The target is riboflavin kinase from Pentapetalae.

Target sequence: MMNSSGSASCCADIKISAVVLDLDGTLLDTENATKSVLKEFLAKYGKNLDKEKEDRKRLGMTLQASAATIVKDYDLPFTPNQFIDEIMPLYRDKWLLARPLPGANRLIKHLHKNGVPFALASNSLREYIDAKISHQEGWNEYFSTILGSDQVKSGKPSPDLLIEAARRMGVDALKCLVIEDSLVGVKAAQAAKMRVVAVPSGSEADCSLLADIVLHSLLEFQPEIWGLPLFDDWVDKALPIEPIYFRILYKTGCVTEVTDDGKSALPCQVSGLYFGWAESGMHRISKVVVGIGLLHHSSTVKRNIQIHMIDEKANEFSDQKMQLELVGYIRRLNSMEVESNNVEILEEDKSIASCGLDQSIFIHHFSAPFNNNGCCVSGEL

Starting minibinder sequence: MTEELRRFLERGYTYEQIAENPELRREFLELVRKYSEEAYKKVKRWMDRGIRMSIPFLKDFLA

Modelled complex:
């Protein structure tokens, strides 16, 4: 058990020796990358995607279980295995476009640099895991072990994947920390008697009651809680991040995300206070501070976006579409912002951003003009 | 942990109830401080940052 409190108390030190990471929805945003696949496939067979059926979430299901429900729900002329054979090439093409979730690369590189063993444990088949991570620089080399559901007797919520990961790393299972986005993964960690941090990709209510700690994103991860080596990458109260790109429509007093077919381009883990650059239709690049919150209303989650243009009057940008490039992270939302369902950009936030955007580490990641698709974060121009 | 802190954590409050109620938050943090100044500094920092922790986790950290 690893504990960052040191020697000042009688408490048991919490000391984590190794980390076990989930893949989909924890490290990679595979859901957004593959969101069109089922719709395109169903169209080939004269079927229309039914949002009510898809709102019944298949998160954390095995491939076989998911396939069986789809074949039944849409009355497809396939066995579940035939369906998998037909649709899997379409999924494979899209997995190559999945991006790391906020803080995922940062965490992986940090653990590697500091010699902390870590494993990948996923309900995906090993072959699919390999395909999903194939374009992520360093990942294949950094994980001590990579486990798919076909390499154990039972996938999550069974503890088998996690226990086998610990065994292959040569560490005490009781000294492992699991990081997960799903209820089935949190349950697997509990069954393995491992500590678990949840970074939910869906409803936090499912994970919040069971996990040791709940985060909105891996940018909020604090390794010192677990006795792990501290991060050392904050610059003047701001964290450099891999750029996050999205488009907004700025109207008098209101900011809305420009979406494709009503679906956000951002994973729900993009929340908090950020800063970066805005480019308008007049090719004007401006400094911005952006607060991004999540609205919980009944069973839906909606995003609340607030923006402050540094050195600009807000009215000058009314009724414009803008491309945003977030390059720095300041903080998570505080309790009052969450409770009031209202993101507030503080004067200190503005000061941190203004100072940061004068520094080279935070300057201009729009290396190409406007991003043609609005979602490229690979660093390719 | 002290017996007083253990009894507090066993009263059945959720973490959110402790963190969001100024009186419970103050009582909790004073009990943590009485147990350990180092633990107090860490727990206060985590709570001030809005870190969402479970009561079982806090019991283990403060045990």
């Amino acid at each position: 058990m690893m504990n960052s409190s040191g020697s000042a108390s009688c408490c048991a030190d919490i000391k984590i020796s190794a980390v076990v990471l989930d893949l989909d929805g924890t490290l990679l945003d595979t859901e957004n990358a593959t969101k069109s696949v089922l719709k395109e496939f169903l169209a080939k067979y004269g079927k229309n995607l039914d949002k009510e059926k898809e709102d019944r979430k298949r998160l954390g299901m095995t491939l076989q279980a998911s396939a069986a429900t789809i074949v039944k729900d849409y009355d497809l002329p396939f066995t579940p295995n035939q369906f998998i054979d037909e649709i899997m090439p379409l999924y494979r093409d899209k997995w190559l476009l999945a991006r790391p979730l906020p803080g995922a690369n940062r965490l992986i590189k940090h653990l590697h640099k500091n010699g902390v063993p870590f494993a990948l444990a996923s309900n995906s088949l090993r072959e699919y895991i390999d395909a999903k991570i194939s374009h992520q620089e360093g990942w294949n080399e950094y994980f001590s072990t990579i486990l798919g559901s076909d390499q154990v007797k039972s996938g999550k919520p069974s503890p088998d994947l996690l226990i086998e990961a610990a065994r292959r790393m040569g560490v005490d299972a009781l000294k492992c920390l699991v990081i997960e986005d799903s209820l089935v993964g949190v349950k697997a960690a509990q069954a393995a008697k491992m500590r678990v941090v949840a970074v939910p990709s869906g409803s936090e209510a499912d994970c919040s009651l069971l996990a040791d700690i709940v985060l909105h994103s891996l940018l909020e991860f604090q390794p010192e809680i677990w006795g792990l080596p501290l991060f050392d990458d904050w610059v003047d109260k701001a964290l450099p991040i891999e750029p996050i790109y999205f488009r907004i429509l700025y109207k008098t007093g209101c900011v809305t995300e420009v979406t494709d077919d009503g679906k956000s381009a951002l994973p729900c883990q993009v929340s908090g206070l950020y800063f970066g650059w805005a480019e308008s239709g007049m090719h004007r690049i401006s400094k911005v501070v952006v607060g991004i919150g999540l609205l919980h209303h009944s069973s839906t989650v909606k995003r609340n976006i607030q923006i402050h243009m540094i050195d600009e009057k807000a009215n000058e940008f009314s009724d414009q579409k803008m491309q945003l490039e977030l390059v720095g992270y300041i903080r998570r939302l505080n309790s009052m912002e969450v409770e009031s369902n209202n993101v507030e950009i503080l004067e200190e936030d503005k000061s941190i951003a203004s100072c940061g955007l004068d520094q080279s580490i935070f300057i201009h990641h729009f290396s190409a003009p406007f991003n043609n698709n609005g979602c490229c974060v690979s660093g390719e121009l | 942990m002290t017996e007083e802190l253990r009894r507090f954590l066993e009263r059945g409050y959720t973490y959110e109830q402790i963190a969001e109620n100024p009186e419970l938050r103050r009582e909790f943090l004073e009990l943590v401080r009485k147990y350990s100044e180092e633990a107090y500094k860490k727990v206060k920092r985590w709570m001030d940052r809005g870190i969402r922790m479970s009561i079982p986790f806090l019991k283990d950290f403060l045990a």

Every structure and every change in binding described here comes from computation, not from measurement.

What happens when the binder takes Y35L in helix 3 and E38I in helix 4? Y35 rests on target C10 and hydrogen-bonds to the backbone of target C11, while E38 has no lasting contact. The pair is predicted to be tolerated, without gain, so the starting design remains the template, the best design so far and the basis of the next mutant. L35 lies against target C11 and binder E20 gains a hydrogen bond to target S335, perhaps offsetting the lost bond.

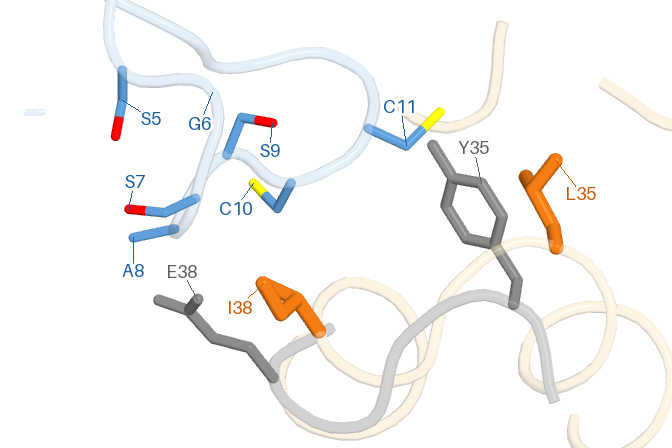
Y35L and E38I near target C10 and C11, with old side chains gray, new ones orange and target residues blue. Dashes in these pictures mark polar contacts in a single prediction; the discussion ignores those that don't recur across predictions.

How do E20K and A63Q fare? In helix 2, binder E20 sits near the like charge of target E339, and the terminal A63 grazes target C10 and C11. Predicted binding is essentially unchanged, and the template stays. K20 forms a salt bridge with target E339, but this sensible pairing brings the mutant no net benefit.

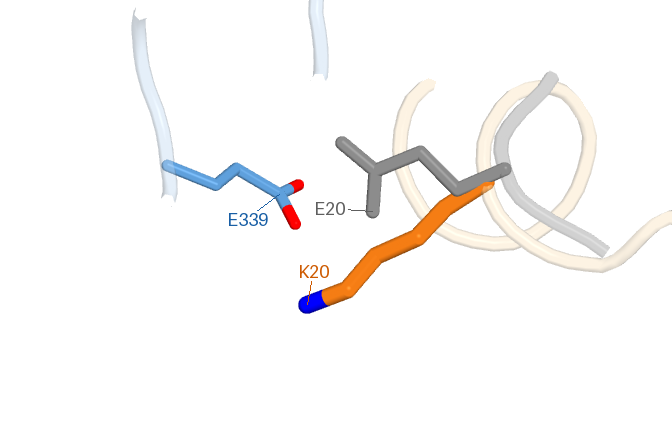
E20K beside target E339.

What about E38I, S54W and F57Y together? Binder E38 is free of the target, loop residue S54 pairs its backbone with target D212, and F57 in helix 5 nestles among target I14, D212, I213 and W226. This mutant is predicted to be severely damaging and is dropped. It has no reliable bound structure. A bulky tryptophan or a hydroxyl in a greasy pocket could be responsible.

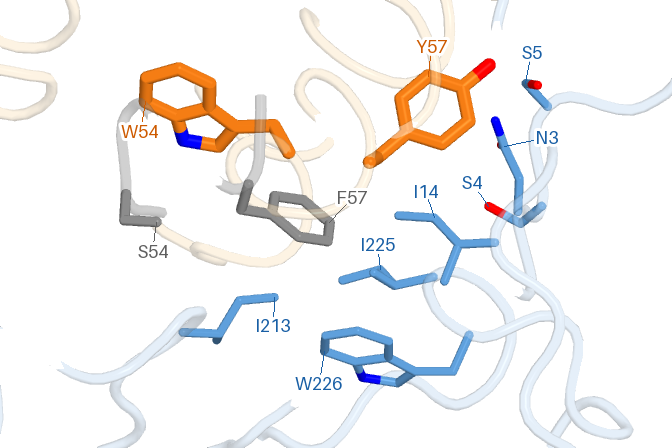
S54W and F57Y laid onto the template's pose, with target I14, I213, I225 and W226.

And if F57Y comes with M53A and A63Q? Binder F57 fills its pocket, loop residue M53 leans on target I213, and A63 is peripheral. The combination is computed to be highly unfavorable and is discarded. Again no trustworthy pose emerges. The shared F57Y is the natural suspect, since burying a hydroxyl is costly, though neither mutant isolates it.

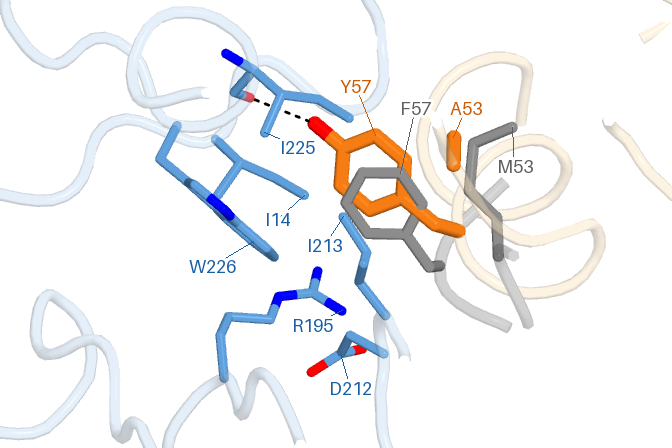
F57Y and M53A with target I14, D212, I213 and W226.

What follows from F61A and A63I? Binder F61, in helix 5, touches target I14, while A63 only brushes the target. The replacements are expected to neither help nor hurt, and are not kept. Both new side chains make glancing contacts, while binder F57 gains contact with target R195 and binder M53 leaves target I213. The ring at position 61 appears dispensable here.

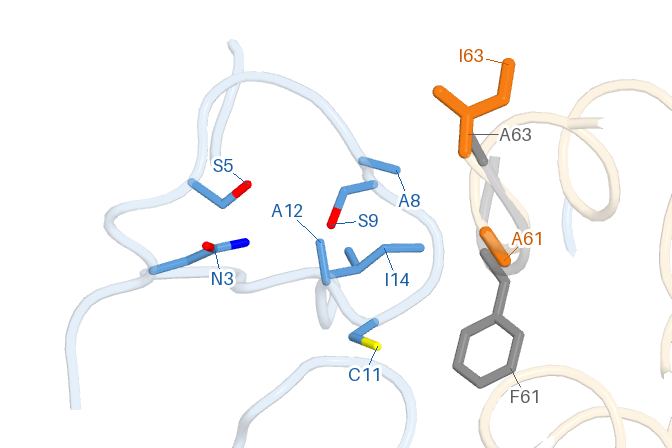
F61A and A63I near target A8, A12 and I14.

How does the binder respond to E20R, I51L and R52E? E20 faces target E339. In the loop, I51 contacts target I213 and Q222, and R52 lies against target V214, bonded backbone to backbone. The trio is predicted to strengthen binding and becomes the template. R20 rests on target M336 and forms a salt bridge with target E339, L51 retains target I213, and E52 keeps the backbone bond while pairing with target R332. Better charge matching is a plausible cause, but no single replacement can be credited.

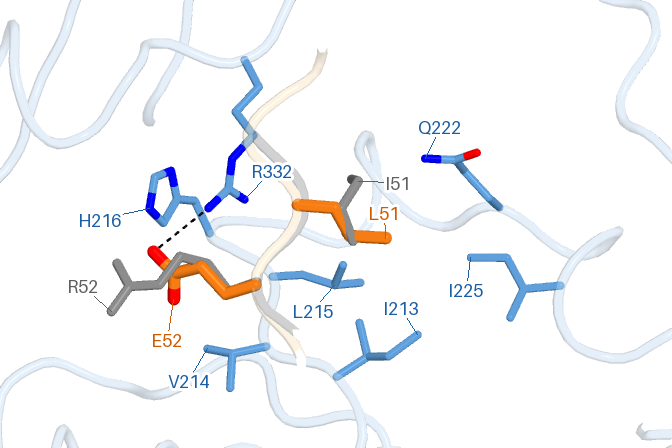
R52E and I51L with target I213, V214, Q222 and R332.

What do S36N and D60N do? Binder S36, in a loop, sits against target C10, and D60 in helix 5 forms a salt bridge with target R195. Together they are predicted to destabilize the complex greatly, so the template stands. N36 has no stable contact, N60 hardly reaches target R195, and the binder shifts. Losing the charge pair probably matters, although position 36 may contribute.

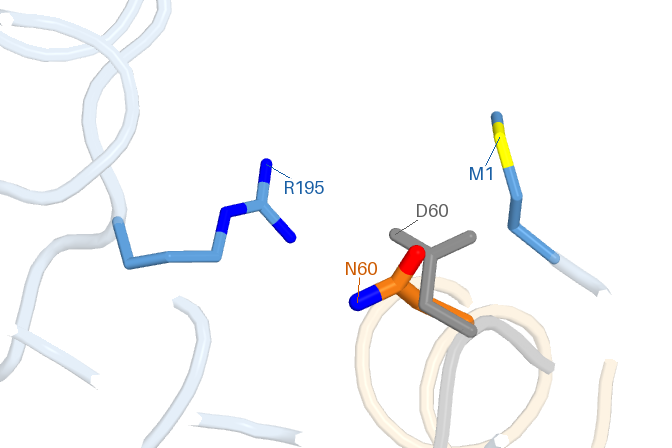
D60N beside target R195.

Where do R20N and M53I lead? Binder R20 engages target M336 and E339, whereas M53 now only skims target D212 and I213. The computed effect is neutral, and the mutant is set aside. N20 loses the salt bridge, I53 settles on target I213, and the pose moves. A loss and a gain may be cancelling.

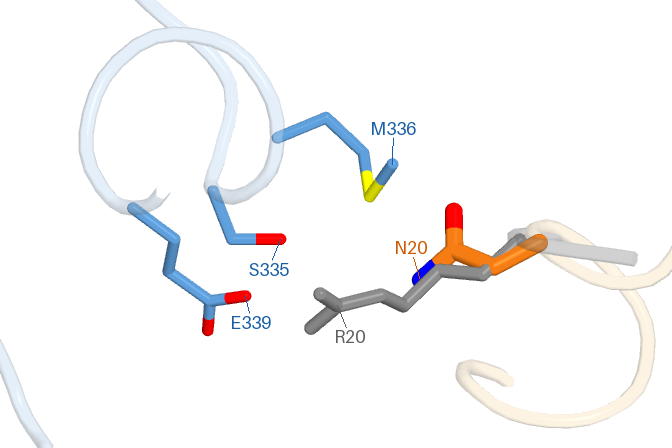
R20N with target S335, M336 and E339.

What if M53I is paired with Y15F instead? Binder Y15, in helix 2, has no persistent contact, and M53 has just its light touch on the target. This pair is computed to be favorable and is carried forward. F15 stays off the target, while I53 packs against target I213. Binder E52 trades its salt bridge for packing on target V214, and binder S54 adds a hydrogen bond to the backbone of target D212. The branched isoleucine may seat the loop better, though an indirect effect of F15 remains possible.

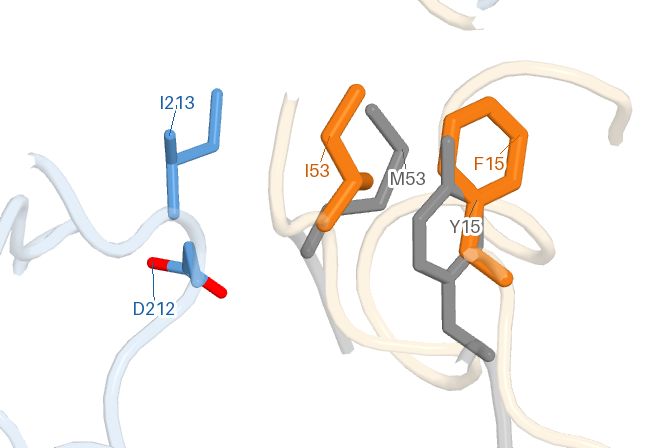
M53I and Y15F, with target D212 and I213.

Does E16Q make a difference? Binder E16, in helix 2, only grazes target R332. The replacement is predicted to be tolerated but no better, leaving the template as it is. Q16 makes no lasting contact, which suggests that this position contributes little.

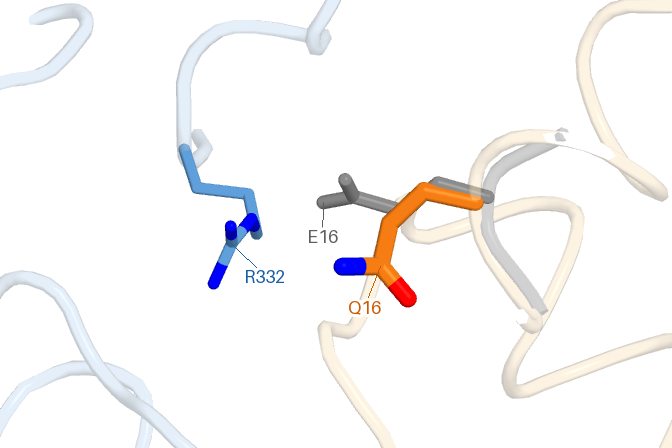
E16Q near target R332.

What comes of shortening a side chain with E52D? Binder E52 holds target V214 through both packing and a backbone hydrogen bond. The change is predicted to weaken binding and is not adopted. D52 preserves both interactions, so its contacts do not explain the loss. Elsewhere, binder E16 comes near the like charge of target E339.

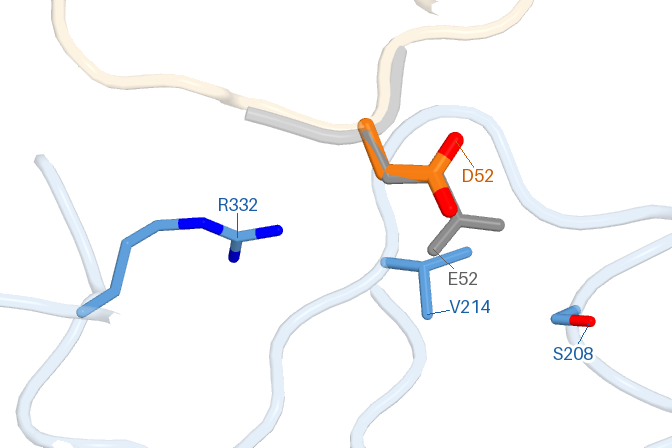
E52D with target S208, V214 and R332.

How does E52D behave alongside E16I? In the template, E16 brushes target R332 and E52 lies on target V214. This mutant too is expected to hurt, and is left behind. I16 just reaches target S335, and D52 keeps the same contacts. With no charge left at position 16, repulsion there cannot explain both results, so the shorter side chain at 52 is the likelier cause.

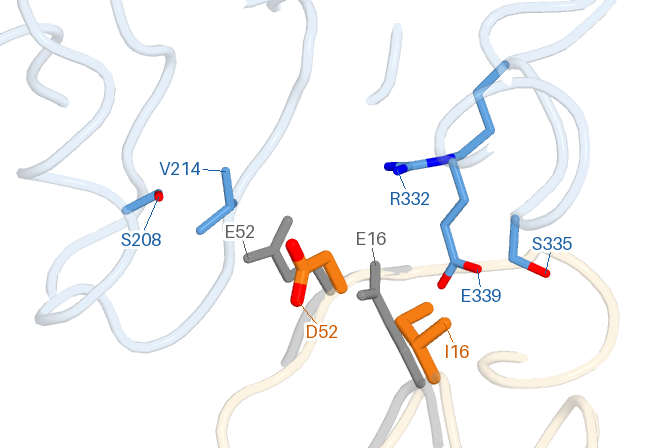
E52D and E16I with target V214, R332, S335 and E339.

What is the effect of L62Y? Binder L62, in helix 5, makes only faint contact with target C10. The replacement is computed to be strongly unfavorable, so leucine stays. Y62 skims target A8, and binder F61 loses its contact with target C11. New salt bridges, from binder K42 and E52 to target D13 and R332 respectively, do not compensate. Tyrosine may disturb the seating of helix 5, but the contacts hardly account for so large a loss.

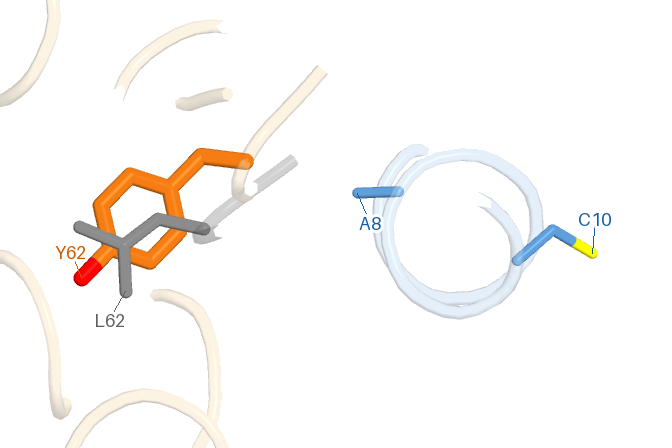
L62Y near target A8 and C10.

How do G50D, F57S and F61Y play out? The backbone of binder G50 hydrogen-bonds to target R332, F57 occupies its hydrophobic pocket, and F61 covers target C11 and I14. The set is predicted to destabilize the complex severely and is rejected. No dependable pose is found. Serine would leave the pocket largely empty and aspartate could strain the loop, but the three effects cannot be separated.

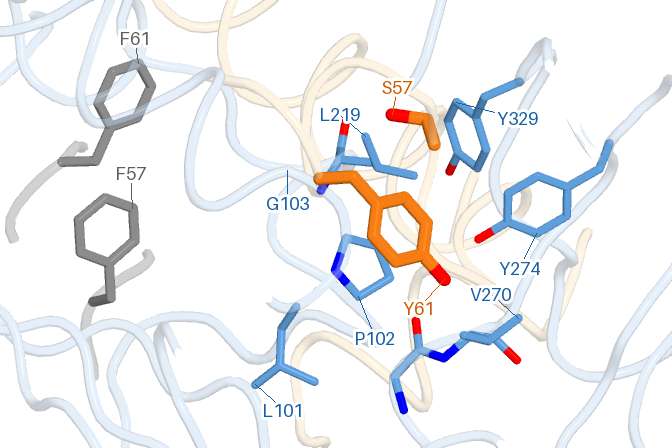
F61Y and F57S in the mutant laid onto the template's pose, with target L101, P102, L219, Y274 and Y329.

What does R49Q bring? Binder R49, in helix 4, packs against and hydrogen-bonds to target Q222, and forms a salt bridge with target E224. The replacement is predicted to be advantageous and joins the template. Q49 keeps only the hydrogen bond, and binder S54 loses its extra bond to target D212. These contacts do not explain the gain, though a shorter, neutral side chain may cost less to desolvate and hold still.

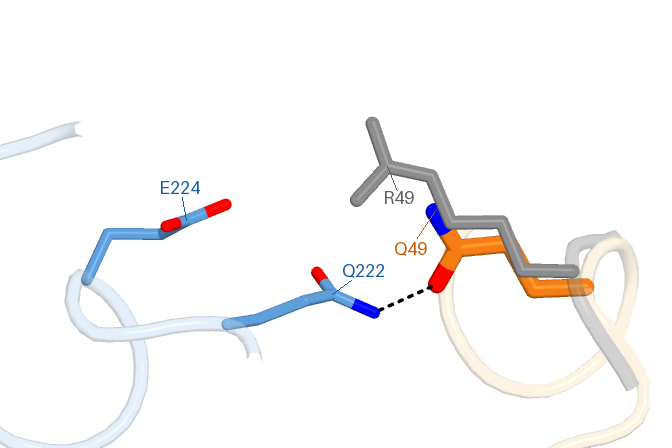
R49Q with target Q222 and E224.

The best design carries Y15F, E20R, R49Q, I51L, R52E and M53I, which together are predicted to strengthen binding greatly over the start.

Its sequence is: MTEELRRFLERGYTFEQIARNPELRREFLELVRKYSEEAYKKVKRWMDQGLEISIPFLKDFLA

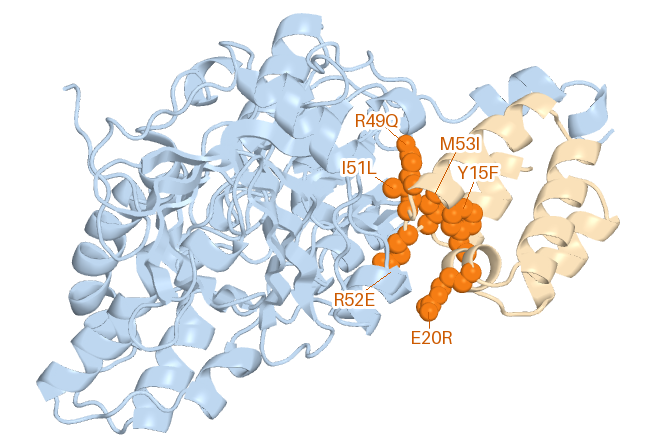
The whole final complex, with the target pale blue, the binder pale orange and side chains that differ from the start as orange spheres.

The predictions favor a binder whose loop runs along the target's strand, with backbone hydrogen bonds from binder positions 50, 52 and 54 to target R332, V214 and D212, respectively. The preferred loop has glycine at 50, glutamate at 52, isoleucine at 53 against target I213, and a small serine at 54. Beside it, binder F57 fills the pocket lined by target I14, I213, I225 and W226. Around this core, the favored design places an acid at 60 opposite target R195, a base at 20 opposite target E339, and glutamine at 49 opposite target Q222.

The predictions argue against aspartate at binder position 52 and tyrosine at 62. Less certainly, because they were tried only in combination, they also discourage a hydroxyl-bearing side chain at 57, bulk at 54 and loss of the charge at 60. An added salt bridge is no guarantee of better predicted binding.